Side-chain substitutions in a minibinder against a Veillonella PHP domain-containing protein

A phenylalanine, set in a helix between an arginine and a second phenylalanine, was the most distinctive residue of the surface examined here. The target was a PHP domain-containing protein from Veillonella, possibly a single domain of it, and the binder was a helical miniprotein of 65 residues. All structures and binding outcomes were computed, and none was measured in an experiment.

Target sequence: MAVDFHMHTTYSDGTMSPKALASLAYKRQVTTIAITDHDEIGGGVWLREHPVDGVTVVPGVEFSATFHGKDVHILGYAIDTANKRLLDYIRFFKEERRTRIIKMITKCQQAGYDVSVEDLMTTCGEHASYGRPHLARLLISKGYVADINEAFATVLHPKSPCYVPKFTAHPTDILDIIREAGGTSVLAHPVLIRNDAYVTELLDMAFDGMECYHPKQDEEATARYLTMAKERSLLISGGSDFHGIPHRYPSTLGEFLITPSMVSEFMRALGLRPGV

Starting binder: GSMADLSPEERKRLFKMKVFLRKMLQDYRPRLTKEDFNEILRMINEAQNQEDLVKTFRKMMRSPR

Computed backbone of the complex, before any changes:
């Protein structure tokens, strides 16, 4: 039996609906999951109302923050999805991200790319918490770039004339929102911050845990973050960061294996049984 | 930038965000000082772009007791 606490649906930048993703989890024997869409809770809420037999779904979200000019992601788990501050935050930043993406589409058009807001909405859906990955998929589909890596290295690079800065909350604001919603906060994939001094500064804030198991974290990085988490008595979590994008590892749920024993204290903190 | 630099769609979105923030401000009124309430209202009214509104939202989220 496997678990996975980090994945995305069409509510943000994943390619699978919440229903399809939960059905895949059942097929792959990943029996406890969290839907952690970018700045979005709708996928997990939908599955609570439309459960898939044999799959436990934890309410989740992946918030975006900025720290020392770096993108930082903060996961929230077992949150009260009716909490007013949480909903106000999500609604405000959904509109902010939509405004940002519309500006970027305008800049792409001025640079000669035949893309539109309608194209984006058709590709990604109205529920999406829009970001650069959505525009990247559109640029790929139109043949302007070969893959996500090329999109971010060229058209969507921060120095590109097509780029618009992302405005995010400070990490401590996000931690306060998760706490008010009764949730558990986790620093996502610390390797992607690419500065362990910044990771240390972030962990000095009131995080509950750290995502030590992630596909981008090799054996050495995993061991390093496990040590950091243990020294601080932080919960240890793990997730595949599955998006369902062709040619991107993992290609399916359960391929990046996480067992209940790897994350047992984290599961207990969420009110789950780690099992045998 | 200013309102004059915004596309029609950007202006529409800015207006929607101001309406949302004003409603939120009234909801949070009991948890705000009079000084903070007045300053946040001024920031909403004077906002010229998305950056101004994000700054306003950050202040509003940090101001309640």
């Amino acid at each position: 039996m496997a678990v996975d606490f980090h994945m995305h649906t069409t509510y943000s930048d994943g390619t699978m609906s919440p229903k399809a993703l939960a059905s895949l989890a059942y097929k792959r024997q990943v029996t406890t999951i969290a839907i952690t869409d970018h700045d979005e809770i709708g996928g997990g809420v939908w599955l609570r109302e439309h459960p898939v037999d044999g799959v436990t779904v934890v309410p989740g979200v992946e918030f975006s923050a900025t720290f020392h000019g770096k993108d930082v992601h903060i996961l929230g788990y077992a949150i009260d999805t009716a909490n007013k501050r949480l909903l106000d935050y999500i609604r405000f930043f959904k509109e902010e991200r939509r405004t940002r993406i519309i500006k970027m589409i305008t800049k792409c058009q001025q640079a000669g790319y035949d893309v539109s807001v309608e194209d984006l909405m058709t590709t990604c859906g109205e529920h999406a918490s829009y970001g650069r990955p959505h525009l990247a998929r559109l640029l790929i589909s139109k043949g302007y770039v070969a893959d996500i890596n090329e999109a971010f290295a060229t058209v969507l690079h921060p120095k590109s004339p097509c780029y618009v800065p992302k405005f995010t909350a400070h990490p401590t604001d996000i931690l306060d929102i998760i706490r008010e919603a009764g949730g558990t906060s986790v620093l996502a994939h610390p390797v992607l911050i690419r500065n362990d001094a910044y990771v240390t500064e972030l962990l000095d804030m009131a995080f509950d845990g750290m995502e030590c198991y992630h596909p981008k974290q090799d054996e050495e990085a995993t061991a390093r973050y496990l040590t950091m988490a243990k020294e601080r008595s932080l919960l240890i979590s793990g997730g595949s960061d599955f998006h369902g994008i062709p040619h991107r590892y993992p290609s399916t749920l359960g391929e990046f294996l996480i067992t209940p024993s790897m994350v047992s204290e984290f599961m207990r903190a969420l009110g789950l049984r780690p099992g045998v | 930038g200013s309102m004059a630099d915004l596309s029609p769609e950007e202006r529409k979105r800015l207006f929607k965000m101001k309406v949302f923030l004003r409603k939120m401000l009234q909801d949070y009124r009991p948890r705000l000082t009079k000084e903070d309430f007045n300053e946040i209202l001024r920031m909403i009214n004077e906002a010229q772009n998305q950056e101004d509104l994000v700054k306003t939202f950050r202040k509003m989220m940090r101001s309640p007791r």

Each candidate was made from the best design so far, termed the reference, and compared with it. The starting binder, which could not be placed reliably on the target, was the first reference. Substitutions always refer to the binder.

(1) Predicted affinity following F57L turned out lower. The substitution replaced an aromatic ring in helix 3 with a smaller, branched side chain. Neither version had a dependable binding mode, so contacts could not explain the decline, and F57 was kept.

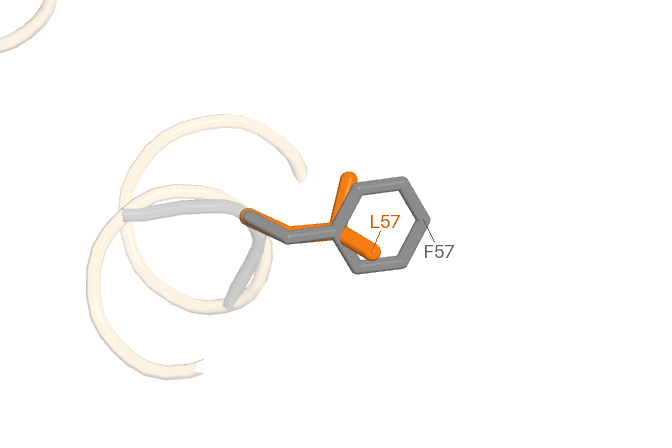
F57L, with the old binder laid onto the new pose, the old side chain gray and the new one orange; target residues, blue in the close-ups, were too distant to be drawn. These views use one predicted model apiece and draw its polar contacts as dashes; the text counts only contacts that most of the models share.

(2) When M17N was introduced into the reference, predicted binding held roughly steady. A flexible nonpolar side chain in helix 1 became a short polar amide. With the placement still uncertain, this said little about what the position needed, and M17 was retained.

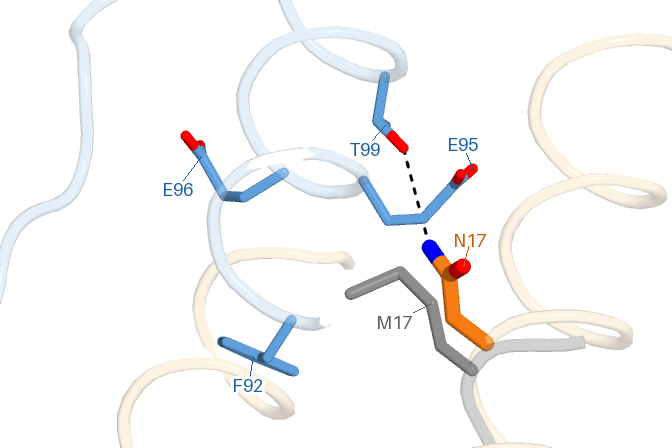
M17N, shown with target residues F92, E95, E96 and T99.

(3) The M24F/F57M variant reduced predicted binding relative to the reference. It added a ring to helix 1 and removed one from helix 3. No trustworthy interface emerged and the two effects could not be separated, so both substitutions were dropped.

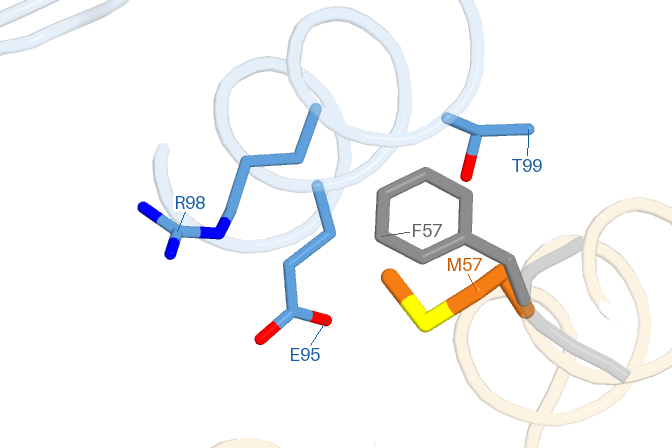
F57M, with the old binder laid onto the new pose, shown with target residues E95, R98 and T99.

(4) With R13Y/M61A, the complex was expected to form less readily. Helix 1 exchanged a positive charge for an aromatic ring, while helix 3 lost most of a nonpolar side chain. The binder's position remained unresolved, leaving no contacts to account for the result, and the reference stood.

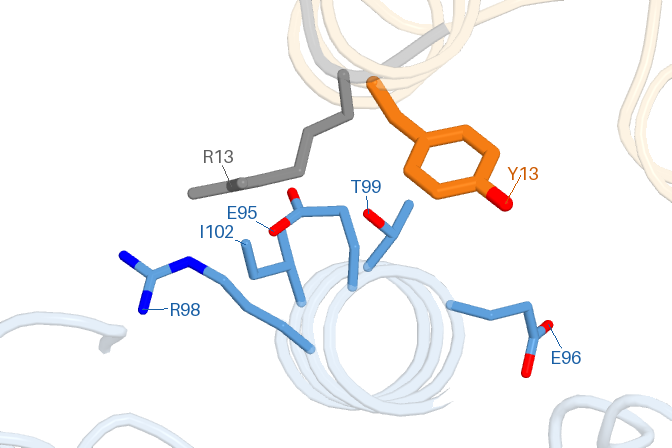
R13Y, shown with target residues E95, E96, R98, T99 and I102.

(5) Computed affinity after R13K was lower. Lysine preserved the positive charge at this helix 1 position but offered fewer hydrogen-bond donors than arginine. The model again settled on no reliable arrangement, so the cause was unclear, and the substitution was discarded.

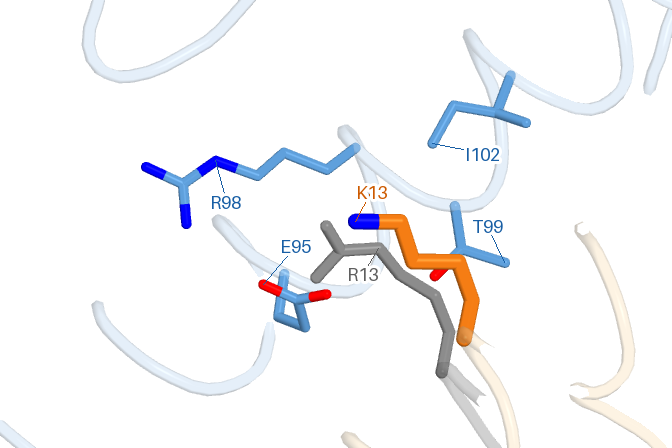
R13K, shown with target residues E95, R98, T99 and I102.

(6) When E51P/F57M was introduced, modelled binding declined. Both substitutions lay in helix 3, where one removed a negative charge and constrained the backbone, and the other removed a ring. Every candidate lacking F57 had so far fared worse, although without a credible pose no structural reason could be given. Neither change was kept.

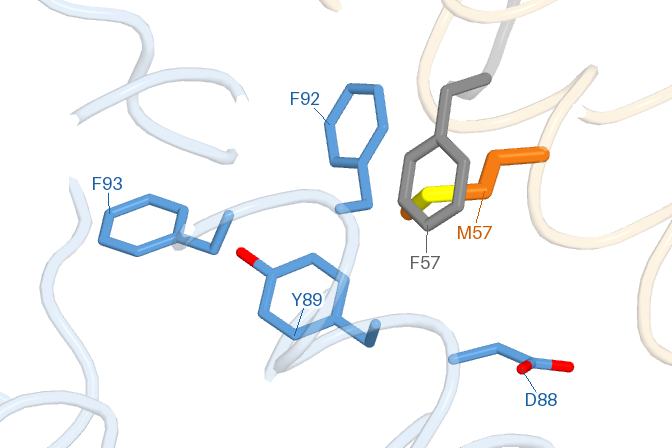
F57M, shown with target residues D88, Y89, F92 and F93.

(7) The effect of M61W was to reduce predicted binding. It placed the bulkiest aromatic side chain in helix 3, but the binder still found no well-defined site. The loss had no explanation in contacts, and the starting binder remained the reference.

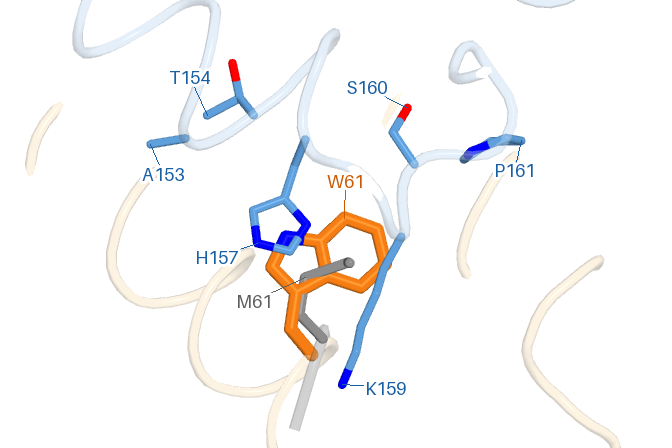
M61W, with the old binder laid onto the new pose, shown with target residues A153, T154, H157 and K159.

(8) With R13Q/F20M, the complex was predicted to form far more readily. Helix 1, previously without a reliable placement, now lay against a target helix. Q13 hydrogen-bonded to target E95, including its backbone, and to T99, and rested against R98, T99 and I102. M20 lay against target R91, F92 and E95.

A neutral amide may have suited a spot flanked by both acidic E95 and basic R98 better than the arginine, lysine or tyrosine tried earlier. Flexible methionine may likewise have fitted beside target F92 more easily than a rigid ring. Neither substitution was tested alone, so the credit belonged to the pair, and this candidate became the reference.

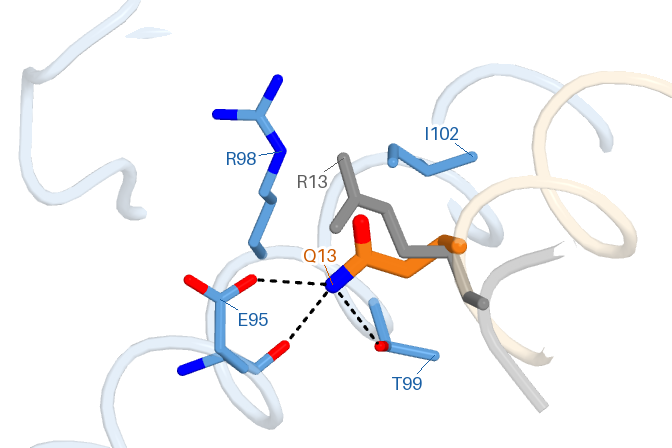
R13Q, shown with target residues E95, R98, T99 and I102.

(9) Predicted affinity following E10R came out lower. In helix 1, E10 had rested against target K103. Arginine kept that contact but brought a positive charge close to the lysine, and the resulting repulsion was the likely cause. E10 was retained.

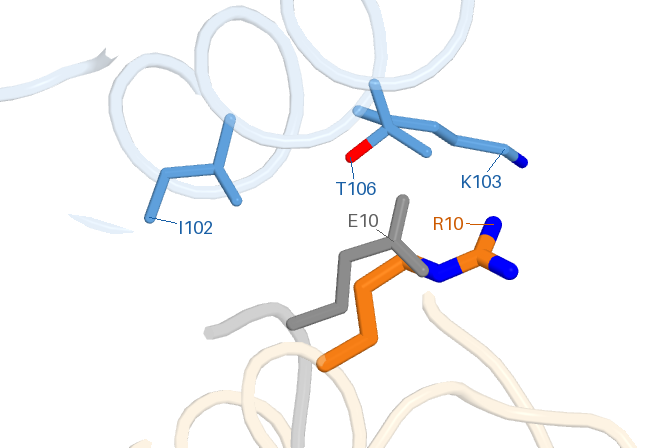
E10R, shown with target residues I102, K103 and T106.

(10) When L53A/R62H was introduced, predicted binding weakened. In helix 3, position 53 only grazed target F92, whether as leucine or alanine. R62 had formed a salt bridge with target D173, whereas H62 made a hydrogen bond and close contact with it. Elsewhere, binder V54 gained contact with target E96, but Q13 lost its hydrogen bond to target T99, and binder M17 and M24 lost touch with target E95 and R91, respectively.

Trading an ion pair for a bond from a mostly neutral histidine plausibly carried a cost, although the smaller A53 could also have loosened the binder's own fold. Both substitutions were dropped.

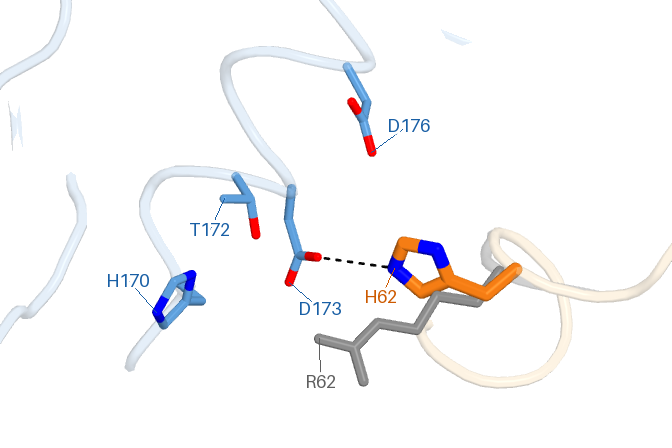
R62H, shown with target residues H170, T172, D173 and D176.

(11) The M24F variant sharply reduced modelled binding. M24, in helix 1, had lain against target D88 and R91, but with phenylalanine there the binder could no longer be placed with confidence. A rigid ring probably fitted poorly where a flexible chain had adapted to these charged residues. This agreed with the decline in candidate 3, which also carried F24, and methionine stayed.

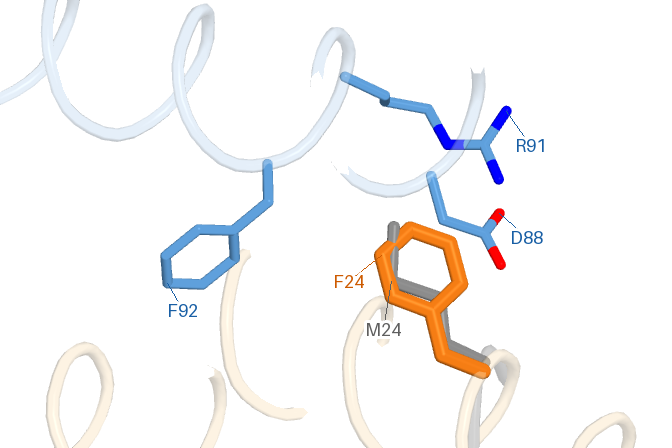
M24F, shown with target residues D88, R91 and F92.

(12) With P64L, the complex was expected to form more readily. Proline and leucine both touched target R85 from the loop at the binder's C terminus, so the local contact did not explain the gain. Elsewhere, binder R58 gained a hydrogen bond to the backbone of target T168 and binder M61 settled against target R85, while M24 lost contact with target R91. Removing the proline may have let the end of helix 3 adjust to the surface. This candidate became the reference.

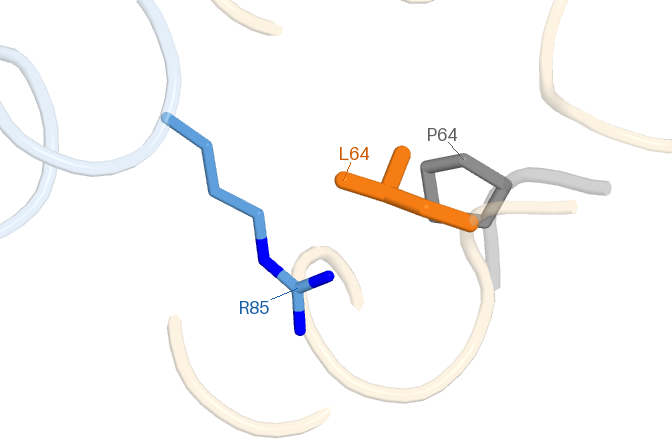
P64L, shown with target residue R85.

(13) Computed affinity after M61F turned out higher. M61, in helix 3, had touched target R85 and hydrogen-bonded to it through the binder's backbone. F61 preserved both interactions and also reached target Y89 and I177, suggesting that the ring filled a nonpolar patch that methionine had left uncovered. Tryptophan had fared worse here, perhaps through excess bulk, but it was tried before the binder had a defined pose and was not directly comparable. M61F was carried forward.

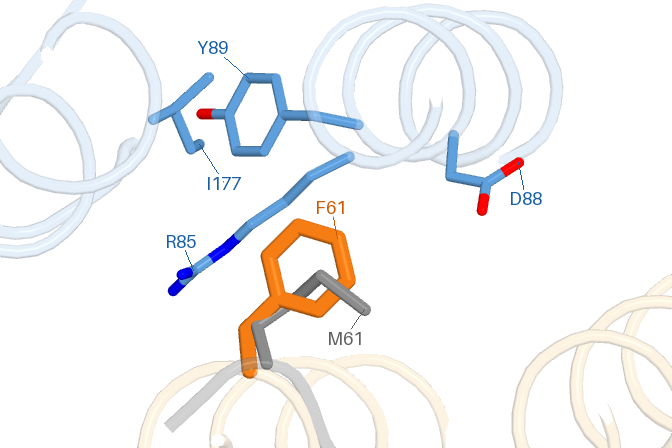
M61F, shown with target residues R85, D88, Y89 and I177.

(14) When V19P/V54R was introduced, predicted binding fell steeply. Position 19 made no consistent target contact in either form, but a proline in the middle of helix 1 could have distorted the helix that presented Q13 and M20. In helix 3, V54 had sat against target F92 and F167, whereas R54 left both rings and touched target H170. Binder F61 gained contact with target D88, and binder M17 lost contact with target E96. A disrupted helix, the loss of nonpolar packing or both could have caused the decline, and neither substitution was kept.

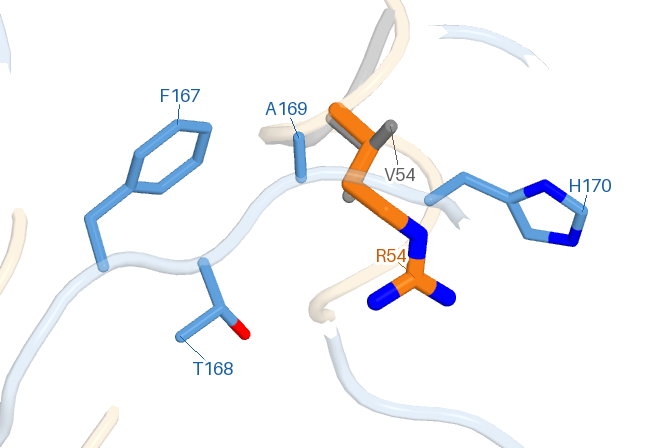
V54R, with the old binder laid onto the new pose, shown with target residues F167, T168, A169 and H170.

The best design overall was candidate 13, which carried R13Q/F20M/M61F/P64L. It was predicted to bind far better than the starting binder, with a confidently modelled interface.

Final binder: GSMADLSPEERKQLFKMKVMLRKMLQDYRPRLTKEDFNEILRMINEAQNQEDLVKTFRKMFRSLR

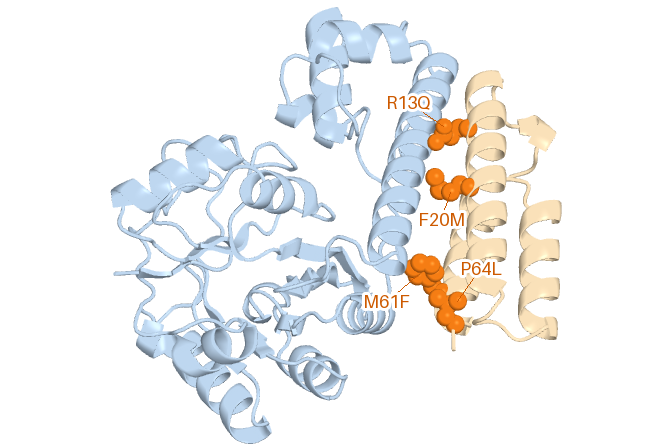
The whole final complex, with the target pale blue, the binder pale orange and the side chains that differ from the start as orange spheres.

The predictions favored a nonpolar center built around target F92, which was contacted by binder M17, M20 and L21 from helix 1 and by V54 and F57 from helix 3. Aromatic side chains suited the helix 3 side, where F57 also met target Y89 and F93, and F61 met R85, Y89 and I177. Flexible methionines were preferred at binder positions 20 and 24, and a neutral amide at position 13 beside target E95 and T99, although Q13 and M20 were supported only as a pair. Leucine was favored over proline at position 64.

Around this center, the modelled interface paired opposite charges: binder K16 with target E95, D27 with K84, R31 with E180, and both R58 and R62 with D173. Of these, only R62 was varied. The predictions argued against a positive charge at position 10 near target K103 and against phenylalanine at position 24. Less certainly, because these changes were made in pairs, they also disfavored proline within helix 1, arginine at position 54, a shortened side chain at position 53 and loss of the R62 salt bridge.